Client: My target is the flagellar export protein FliJ from Parvularculaceae, and the site is a mostly helical surface.

The target sequence is: MATPTEQLKELKKIAQIRFDKERHQLTAINEEIARLDQERKALKKQIKDISSGEQASPASLMNAYAYLDALTRKAELLDAERHEAYERTQAQREKIKTALASKIRVDGMDEA

My starting minibinder, 77 residues long, is: VAEAMAALEELEAEAEEEEEEGAGDPPDSPRSIRRRIKLEEVRRFKAWARRAIRSGGTSPATISSYIYSFVALIRSA

The two are predicted to dock like this:
């Protein structure tokens, strides 16, 4: 049977673990955003490189446009994915605030 | 060929109006990029068609066929 002091130590450990877990989840979402930003940057460069290329024939002009249209549609999808991930960071920041508040309350209990 | 060139010029005017109407959008947004690319490609195709007409090395029927194919491509996108 755990003593009151031992029970408080366990509660502090649980609160710390929950806080660390929520922080790690935010890091994972931020890593997803970084990957999306890398893909978006590469895509924008590809669009720019193709747009500035020389096209001599009507067939090559039509092919270049079709490809550029597909790339800009992909850029729209990546922007939507980034926006969704950004919304998830905002929700996760609120979870972190809640976990921190609980940790602070638990940490303050042994001062009495 | 004249009818085809008129369709191409109309397409260019539509693309220019779209660019003007979207001037309030962020310049790096995908929609702004698509409008700019559309206008640039229409102008490139128009320049090709003008060169082909001027040179006389490509038949008017062939030039018209390419123009109508391009206009269809742009409007299907």
């Amino acid at each position: 049977m755990a003593t009151p002091t031992e029970q408080l130590k366990e509660l502090k450990k649980i609160a710390q673990i929950r806080f660390d877990k929520e922080r790690h989840q935010l890091t994972a979402i931020n890593e997803e955003i970084a990957r999306l930003d890398q893909e978006r940057k590469a895509l924008k460069k590809q669009i720019k490189d193709i747009s500035s290329g020389e096209q001599a024939s009507p067939a090559s002009l039509m092919n270049a446009y079709a490809y550029l249209d597909a790339l800009t549609r992909k850029a729209e999808l990546l922007d939507a994915e980034r926006h969704e991930a950004y919304e998830r960071t905002q929700a996760q920041r609120e979870k972190i605030k809640t976990a921190l508040a609980s940790k602070i309350r638990v940490d303050g209990m042994d001062e009495a | 060929v004249a009818e085809a060139m008129a369709a191409l010029e109309e397409l260019e005017a539509e693309a220019e109006e779209e660019e003007e109407e979207g001037a309030g959008d962020p310049p790096d947004s995908p929609r702004s990029i698509r409008r700019r690319i559309k206008l640039e490609e229409v102008r490139r195709f128009k320049a090709w068609a003008r060169r082909a007409i001027r040179s006389g090395g490509t038949s008017p029927a062939t030039i018209s066929s390419y123009i109508y194919s391009f206009v269809a491509l742009i409007r299907s996108a």

Consultant: The binder's second and third helices face a site with a nonpolar stretch, including target Pro58, Leu61, Met62 and Tyr65, and a charged one, including Asp69, Arg73, Glu76 and Asp79. Every structure and binding effect here is inferred by computation, not measured. Each candidate is compared with the working design, the best so far.

Client: Is Phe45Asp favourable or unfavourable for binding?

Consultant: Strongly unfavourable, by prediction. Phe45, on the binder's second helix, rests against target Pro58 and Leu61. The variant cannot be placed reliably, but a charged carboxylate probably suits those nonpolar neighbours poorly.

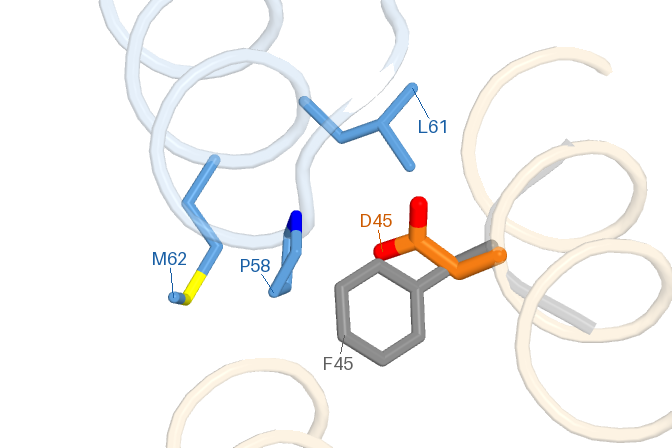
Phe45Asp is overlaid on the earlier design's pose, with the old side chain gray, the new one orange, and target Pro58, Leu61 and Met62 blue. Here and below, any dashes link polar atoms that lie close in one sampled model; the discussion ignores those that don't recur across predictions.

Client: Imagine a version differing only by Trp48Lys. How does its affinity compare?

Consultant: Its predicted affinity is far lower. Binder Trp48, a turn further along, lies against target Pro58, while the lysine version has no dependable binding arrangement. A thin, charged chain is presumably a poor replacement for a broad ring.

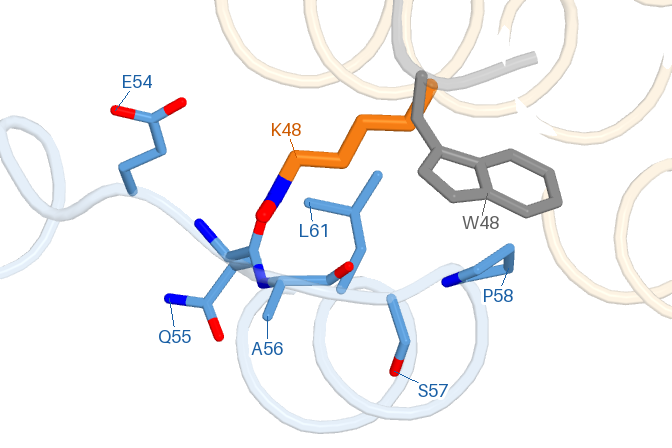
Trp48Lys is shown with target Glu54 through Pro58 and Leu61.

Client: Can Arg44Met out-bind the working design?

Consultant: No, it is predicted to fall short. Binder Arg44, on the second helix, hydrogen-bonds to the backbone of target Ser51 and Gly53 and touches Leu61. The variant's placement is uncertain, but methionine's side chain cannot donate those bonds, a likely cost.

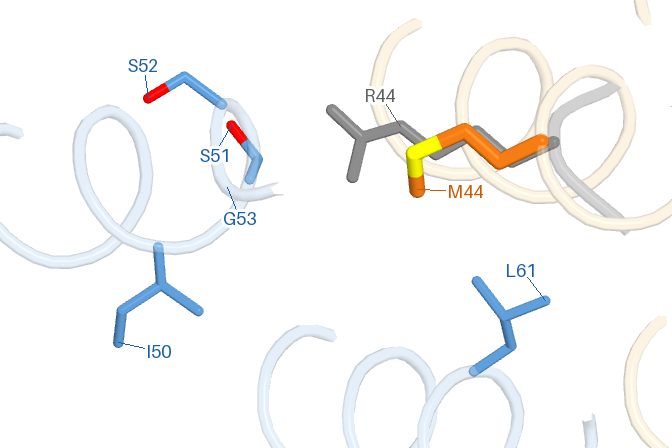
Arg44Met is shown near target Ser51, Gly53 and Leu61.

Client: True or false: with Ile74Val, the binder no longer binds as well.

Consultant: False; it is predicted to bind better, and Val74 enters the working design. Both side chains meet target Tyr65 from the third helix, and binder Ala77 loses its contact with that ring. These contacts don't explain the gain.

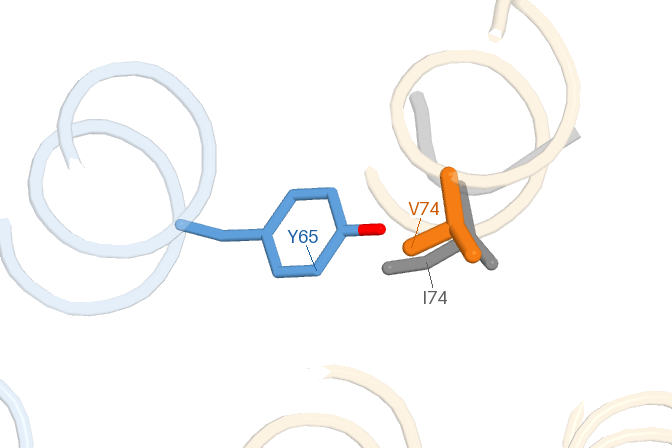
Ile74Val is shown beside target Tyr65.

Client: If we swap in Ala77Gln, does the binder hold on any differently?

Consultant: Not really; the modelled hold is about the same, so alanine stays. As the binder's last residue, it only grazes target Arg73. Glutamine reaches target Tyr65 and Asp69 and makes a backbone hydrogen bond to Arg73, so extra contacts need not bring a benefit.

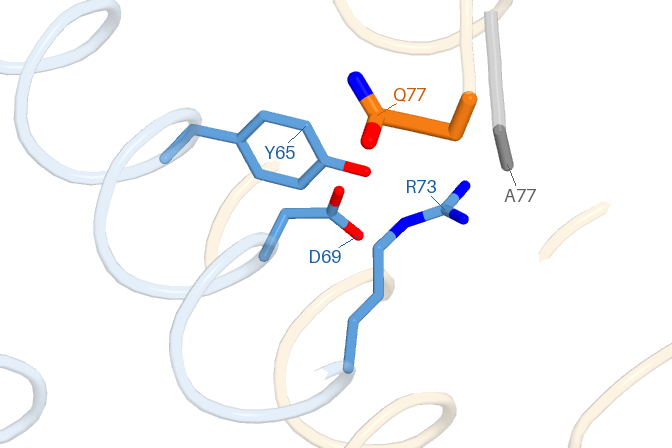
Ala77Gln is shown with target Tyr65, Asp69 and Arg73.

Client: Is Pro30Ala favourable or unfavourable?

Consultant: Favourable in the predictions, and it is carried forward. Early in the second helix, proline touches target Ala75, Glu76 and Asp79. Alanine keeps the first two contacts and hydrogen-bonds through its backbone to Asp79, plausibly using the amide hydrogen that proline lacks. Binder Arg34 also gains hydrogen bonds to target Thr72 and the Asp69 backbone, and binder Ala77 now meets Asp69.

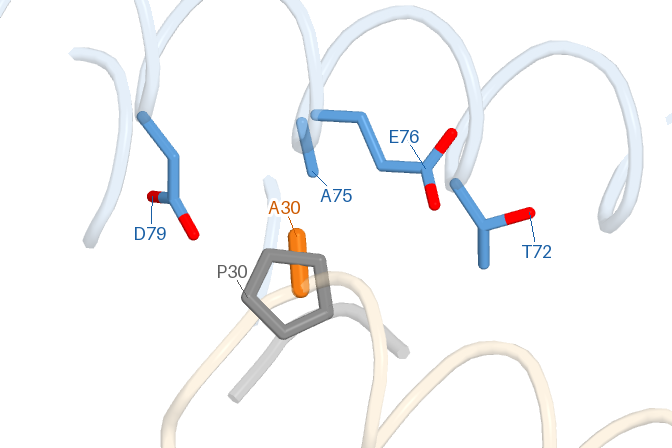
Pro30Ala is shown with target Thr72, Ala75, Glu76 and Asp79.

Client: How would affinity compare with Arg34Gln as the only change?

Consultant: It is expected to be lower. Binder Arg34, on the second helix, forms a salt bridge with target Asp69 alongside those hydrogen bonds. Glutamine merely rests against target Thr72. Losing the network apparently outweighs any relief of repulsion from nearby target Arg73.

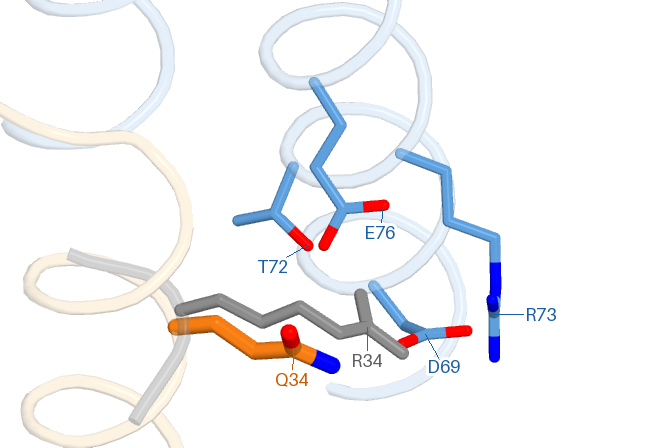
Arg34Gln is shown with target Asp69, Thr72, Arg73 and Glu76.

Client: Can Ala77Tyr beat the working design?

Consultant: No, its computed binding is weaker. Either terminal residue touches target Asp69 and makes a backbone hydrogen bond to target Arg73. The ring adds no new partner, and the reason for the loss is unclear.

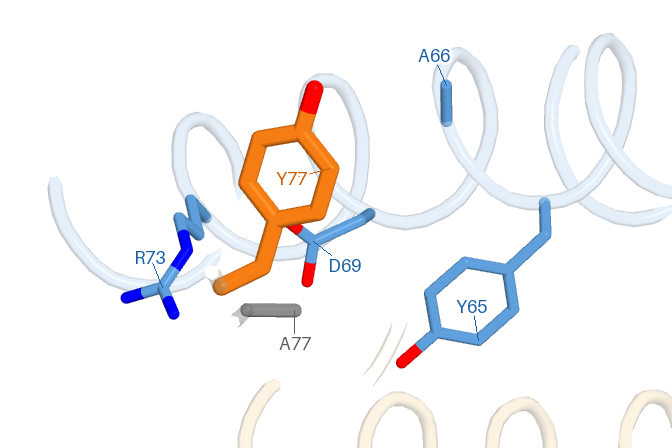
Ala77Tyr is shown near target Tyr65, Ala66, Asp69 and Arg73.

Client: True or false: Asp28Tyr + Glu41Met weakens binding.

Consultant: False; it is predicted to bind about as well, and neither substitution is kept. Binder loop position 28 retains its backbone hydrogen bond to target Lys44. On the second helix, Met41 adds target Leu61 and Ala64 to glutamate's partners, Tyr65 and Leu68. Binder Arg44 gains a hydrogen bond to target Gln55, but binder Trp48 and Ala77 lose contacts, so the changes may cancel.

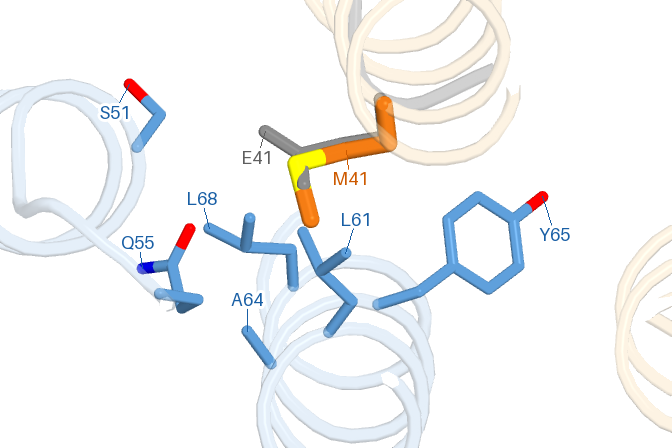
Glu41Met is shown with target Leu61, Ala64, Tyr65 and Leu68.

Client: Does swapping in Tyr66Val change the hold?

Consultant: Yes, the predicted hold loosens. Both residues touch target Pro58 from the third helix, while binder Ala77 loses target Asp69. Valine may cover the proline less fully, and its branched shape is generally less suited to helices.

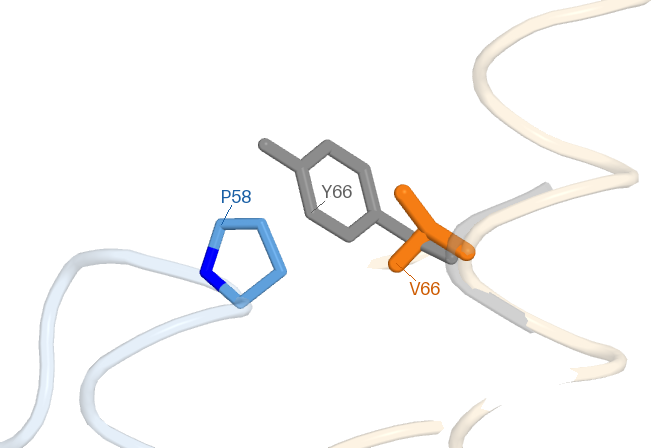
Tyr66Val is shown beside target Pro58.

Client: Does Phe70Ser favour binding or work against it?

Consultant: It is predicted to work against it. Phe70, on the third helix, spans target Met62 and Tyr65, whereas serine reaches only Met62. Binder Phe45 also shifts from target Pro58 to Met62. A small polar residue probably leaves this surface underfilled.

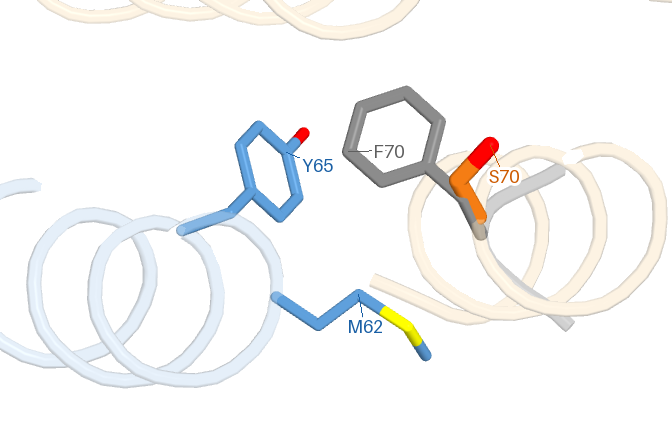
Phe70Ser is shown with target Met62 and Tyr65.

Client: Picture a candidate with Arg44Lys + Ala77Pro. Where does its affinity stand?

Consultant: Higher, by prediction, and both substitutions join the working design. Binder Lys44 still touches target Leu61 and bonds to the Ser51 backbone, though no longer to Gly53. Pro77 only brushes target Arg73, giving up alanine's hydrogen bond there and its Asp69 contact. The gain isn't evident from these contacts, and neither substitution can be credited alone.

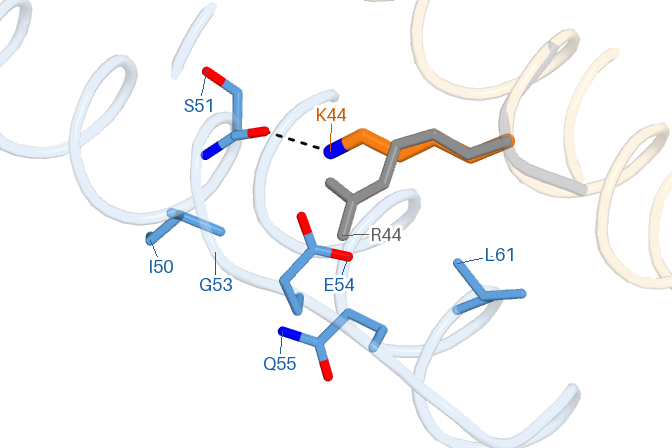
Arg44Lys is shown near target Ser51, Gly53, Gln55 and Leu61.

Client: Can Lys46Arg + Val74Met out-bind that design?

Consultant: No, the prediction is a tie, so the working design stands. Neither residue at position 46, on the second helix, engages the target steadily. Met74 meets target Tyr65 as valine does, and binder Arg31 loses touch with target Glu76.

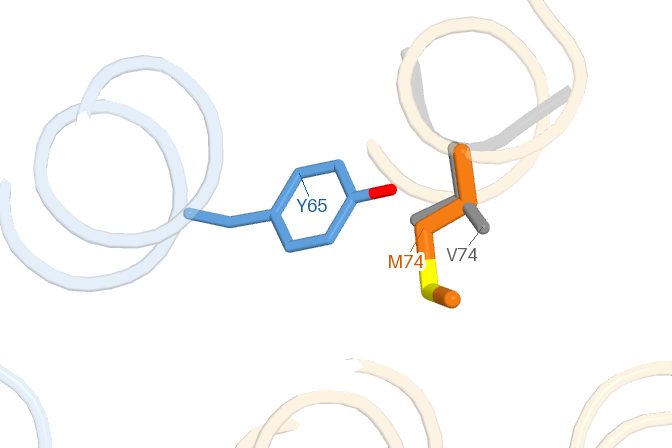
Val74Met is shown beside target Tyr65.

Client: True or false: with Ser29Tyr + Glu40Arg, it binds less well.

Consultant: False; computed binding is comparable, and the pair is not adopted. Binder loop position 29 skims target Asp79 either way. On the second helix, Glu40 hardly reaches target Ser51, while arginine hydrogen-bonds to its backbone. Binder Lys44 gains a bond to the target Gly53 backbone and binder Arg31 loses target Glu76, with no apparent net benefit.

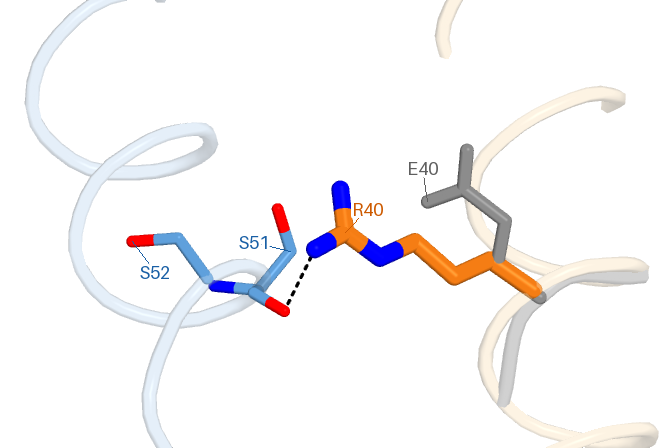
Glu40Arg is shown with target Ser51 and Ser52.

Client: With Ala30Leu swapped in, is the grip any different?

Consultant: Yes, it is modelled to slip. Leucine touches target Ala75, Glu76 and Asp79 but lacks alanine's backbone bond to Asp79. Binder Arg34 loses its hydrogen bonds to target Thr72 and the Asp69 backbone, although binder Lys44 gains one to target Gly53. Those missing bonds recall proline, suggesting that a small residue lets this helix end settle better.

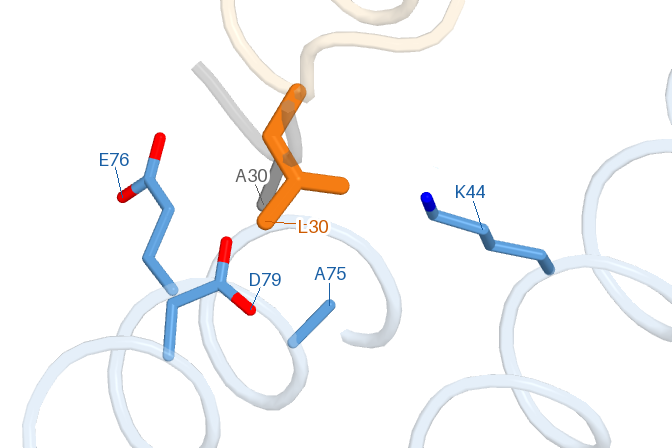
Ala30Leu is shown with target Lys44, Ala75, Glu76 and Asp79.

Client: Is Trp48Tyr favourable or unfavourable?

Consultant: Neither; it looks neutral in the predictions, and tryptophan stays. Both rings contact target Pro58 and Leu61. With tyrosine, binder Ile37 also reaches target Thr72, and binder Phe45 and Ser69 reach target Met62. Another aromatic seems to serve where lysine does not.

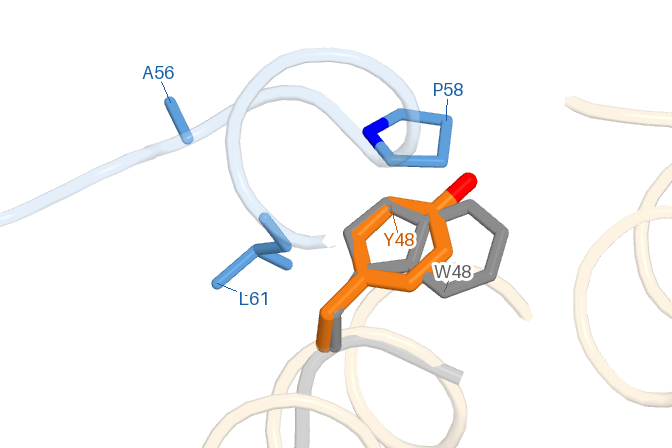
Trp48Tyr is shown with target Ala56, Pro58 and Leu61.

Client: Suppose the only difference is Arg34Glu + Phe45Glu. How does affinity compare?

Consultant: It is predicted to be far lower, with no trustworthy bound arrangement. One carboxylate replaces the salt-bridge partner of target Asp69, and another replaces the ring against target Pro58 and Leu61. Repulsion and lost nonpolar contact could both contribute, but their shares cannot be separated.

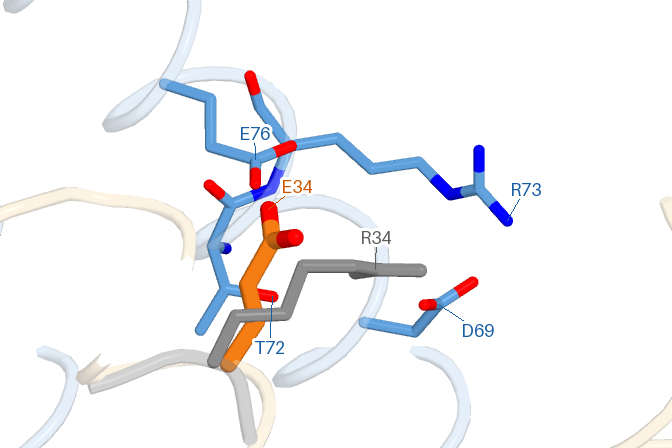
Arg34Glu is overlaid on the earlier design's pose, with target Asp69, Thr72, Arg73 and Glu76.

Client: Can Phe45Leu bind more tightly than the working design?

Consultant: No, it is expected to fall short. Leucine keeps phenylalanine's contacts with target Pro58 and Leu61, but binder Trp48 loses Leu61. Nonpolar character alone seems insufficient; the ring may also support its neighbour.

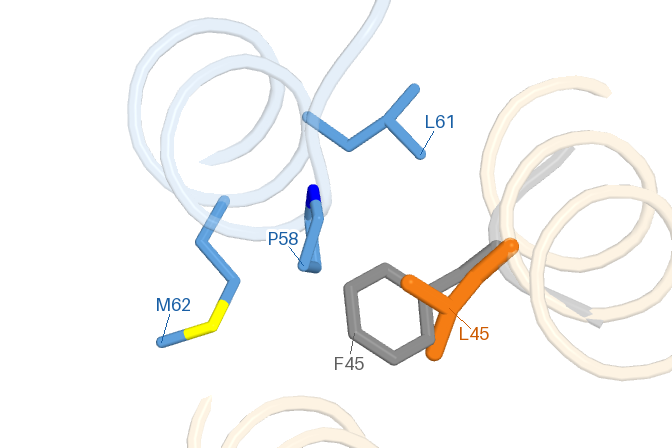
Phe45Leu is shown with target Pro58, Leu61 and Met62.

Client: Which design is best overall?

Consultant: The one carrying Pro30Ala + Arg44Lys + Ile74Val + Ala77Pro, which is predicted to bind far better than the start and has a confidently modelled interface.

Its sequence is: VAEAMAALEELEAEAEEEEEEGAGDPPDSARSIRRRIKLEEVRKFKAWARRAIRSGGTSPATISSYIYSFVALVRSP

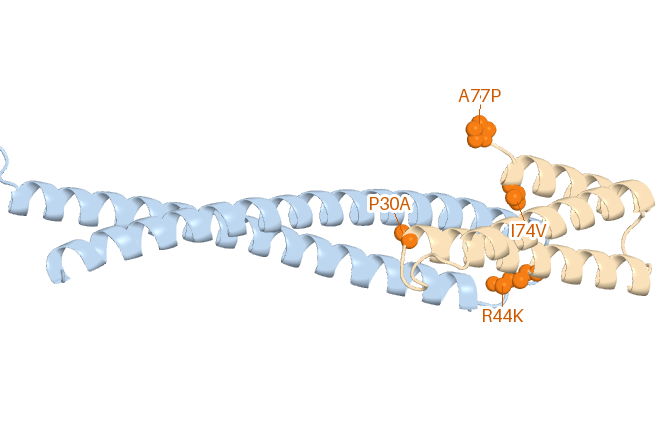
The final complex shows the target pale blue and the binder pale orange, with side chains that differ from the start as orange spheres.

Client: What does this target want from a binder?

Consultant: The predictions favour aromatic cover over target Pro58, Leu61, Met62 and Tyr65, supplied by binder Phe45, Tyr66, Phe70 and tryptophan or tyrosine at 48. At binder position 74, valine outranks isoleucine, and methionine appears tolerated within a pair. Binder Ile37 and Leu73 add nonpolar contacts, but their preferences are untested.

For the binder's polar contacts, they favour Arg34 facing target Asp69 and Thr72, a small alanine at 30 with its backbone near target Asp79, and a donor such as lysine or arginine at 44 for the target Ser51 backbone.

On the binder, they argue against charge at 45 or 48, smaller nonaromatic replacements for the rings, proline or leucine at 30, glutamine at 34, methionine at 44 and tyrosine at 77. Preserving the rings and the Arg34 network appears to matter more than adding contacts around them.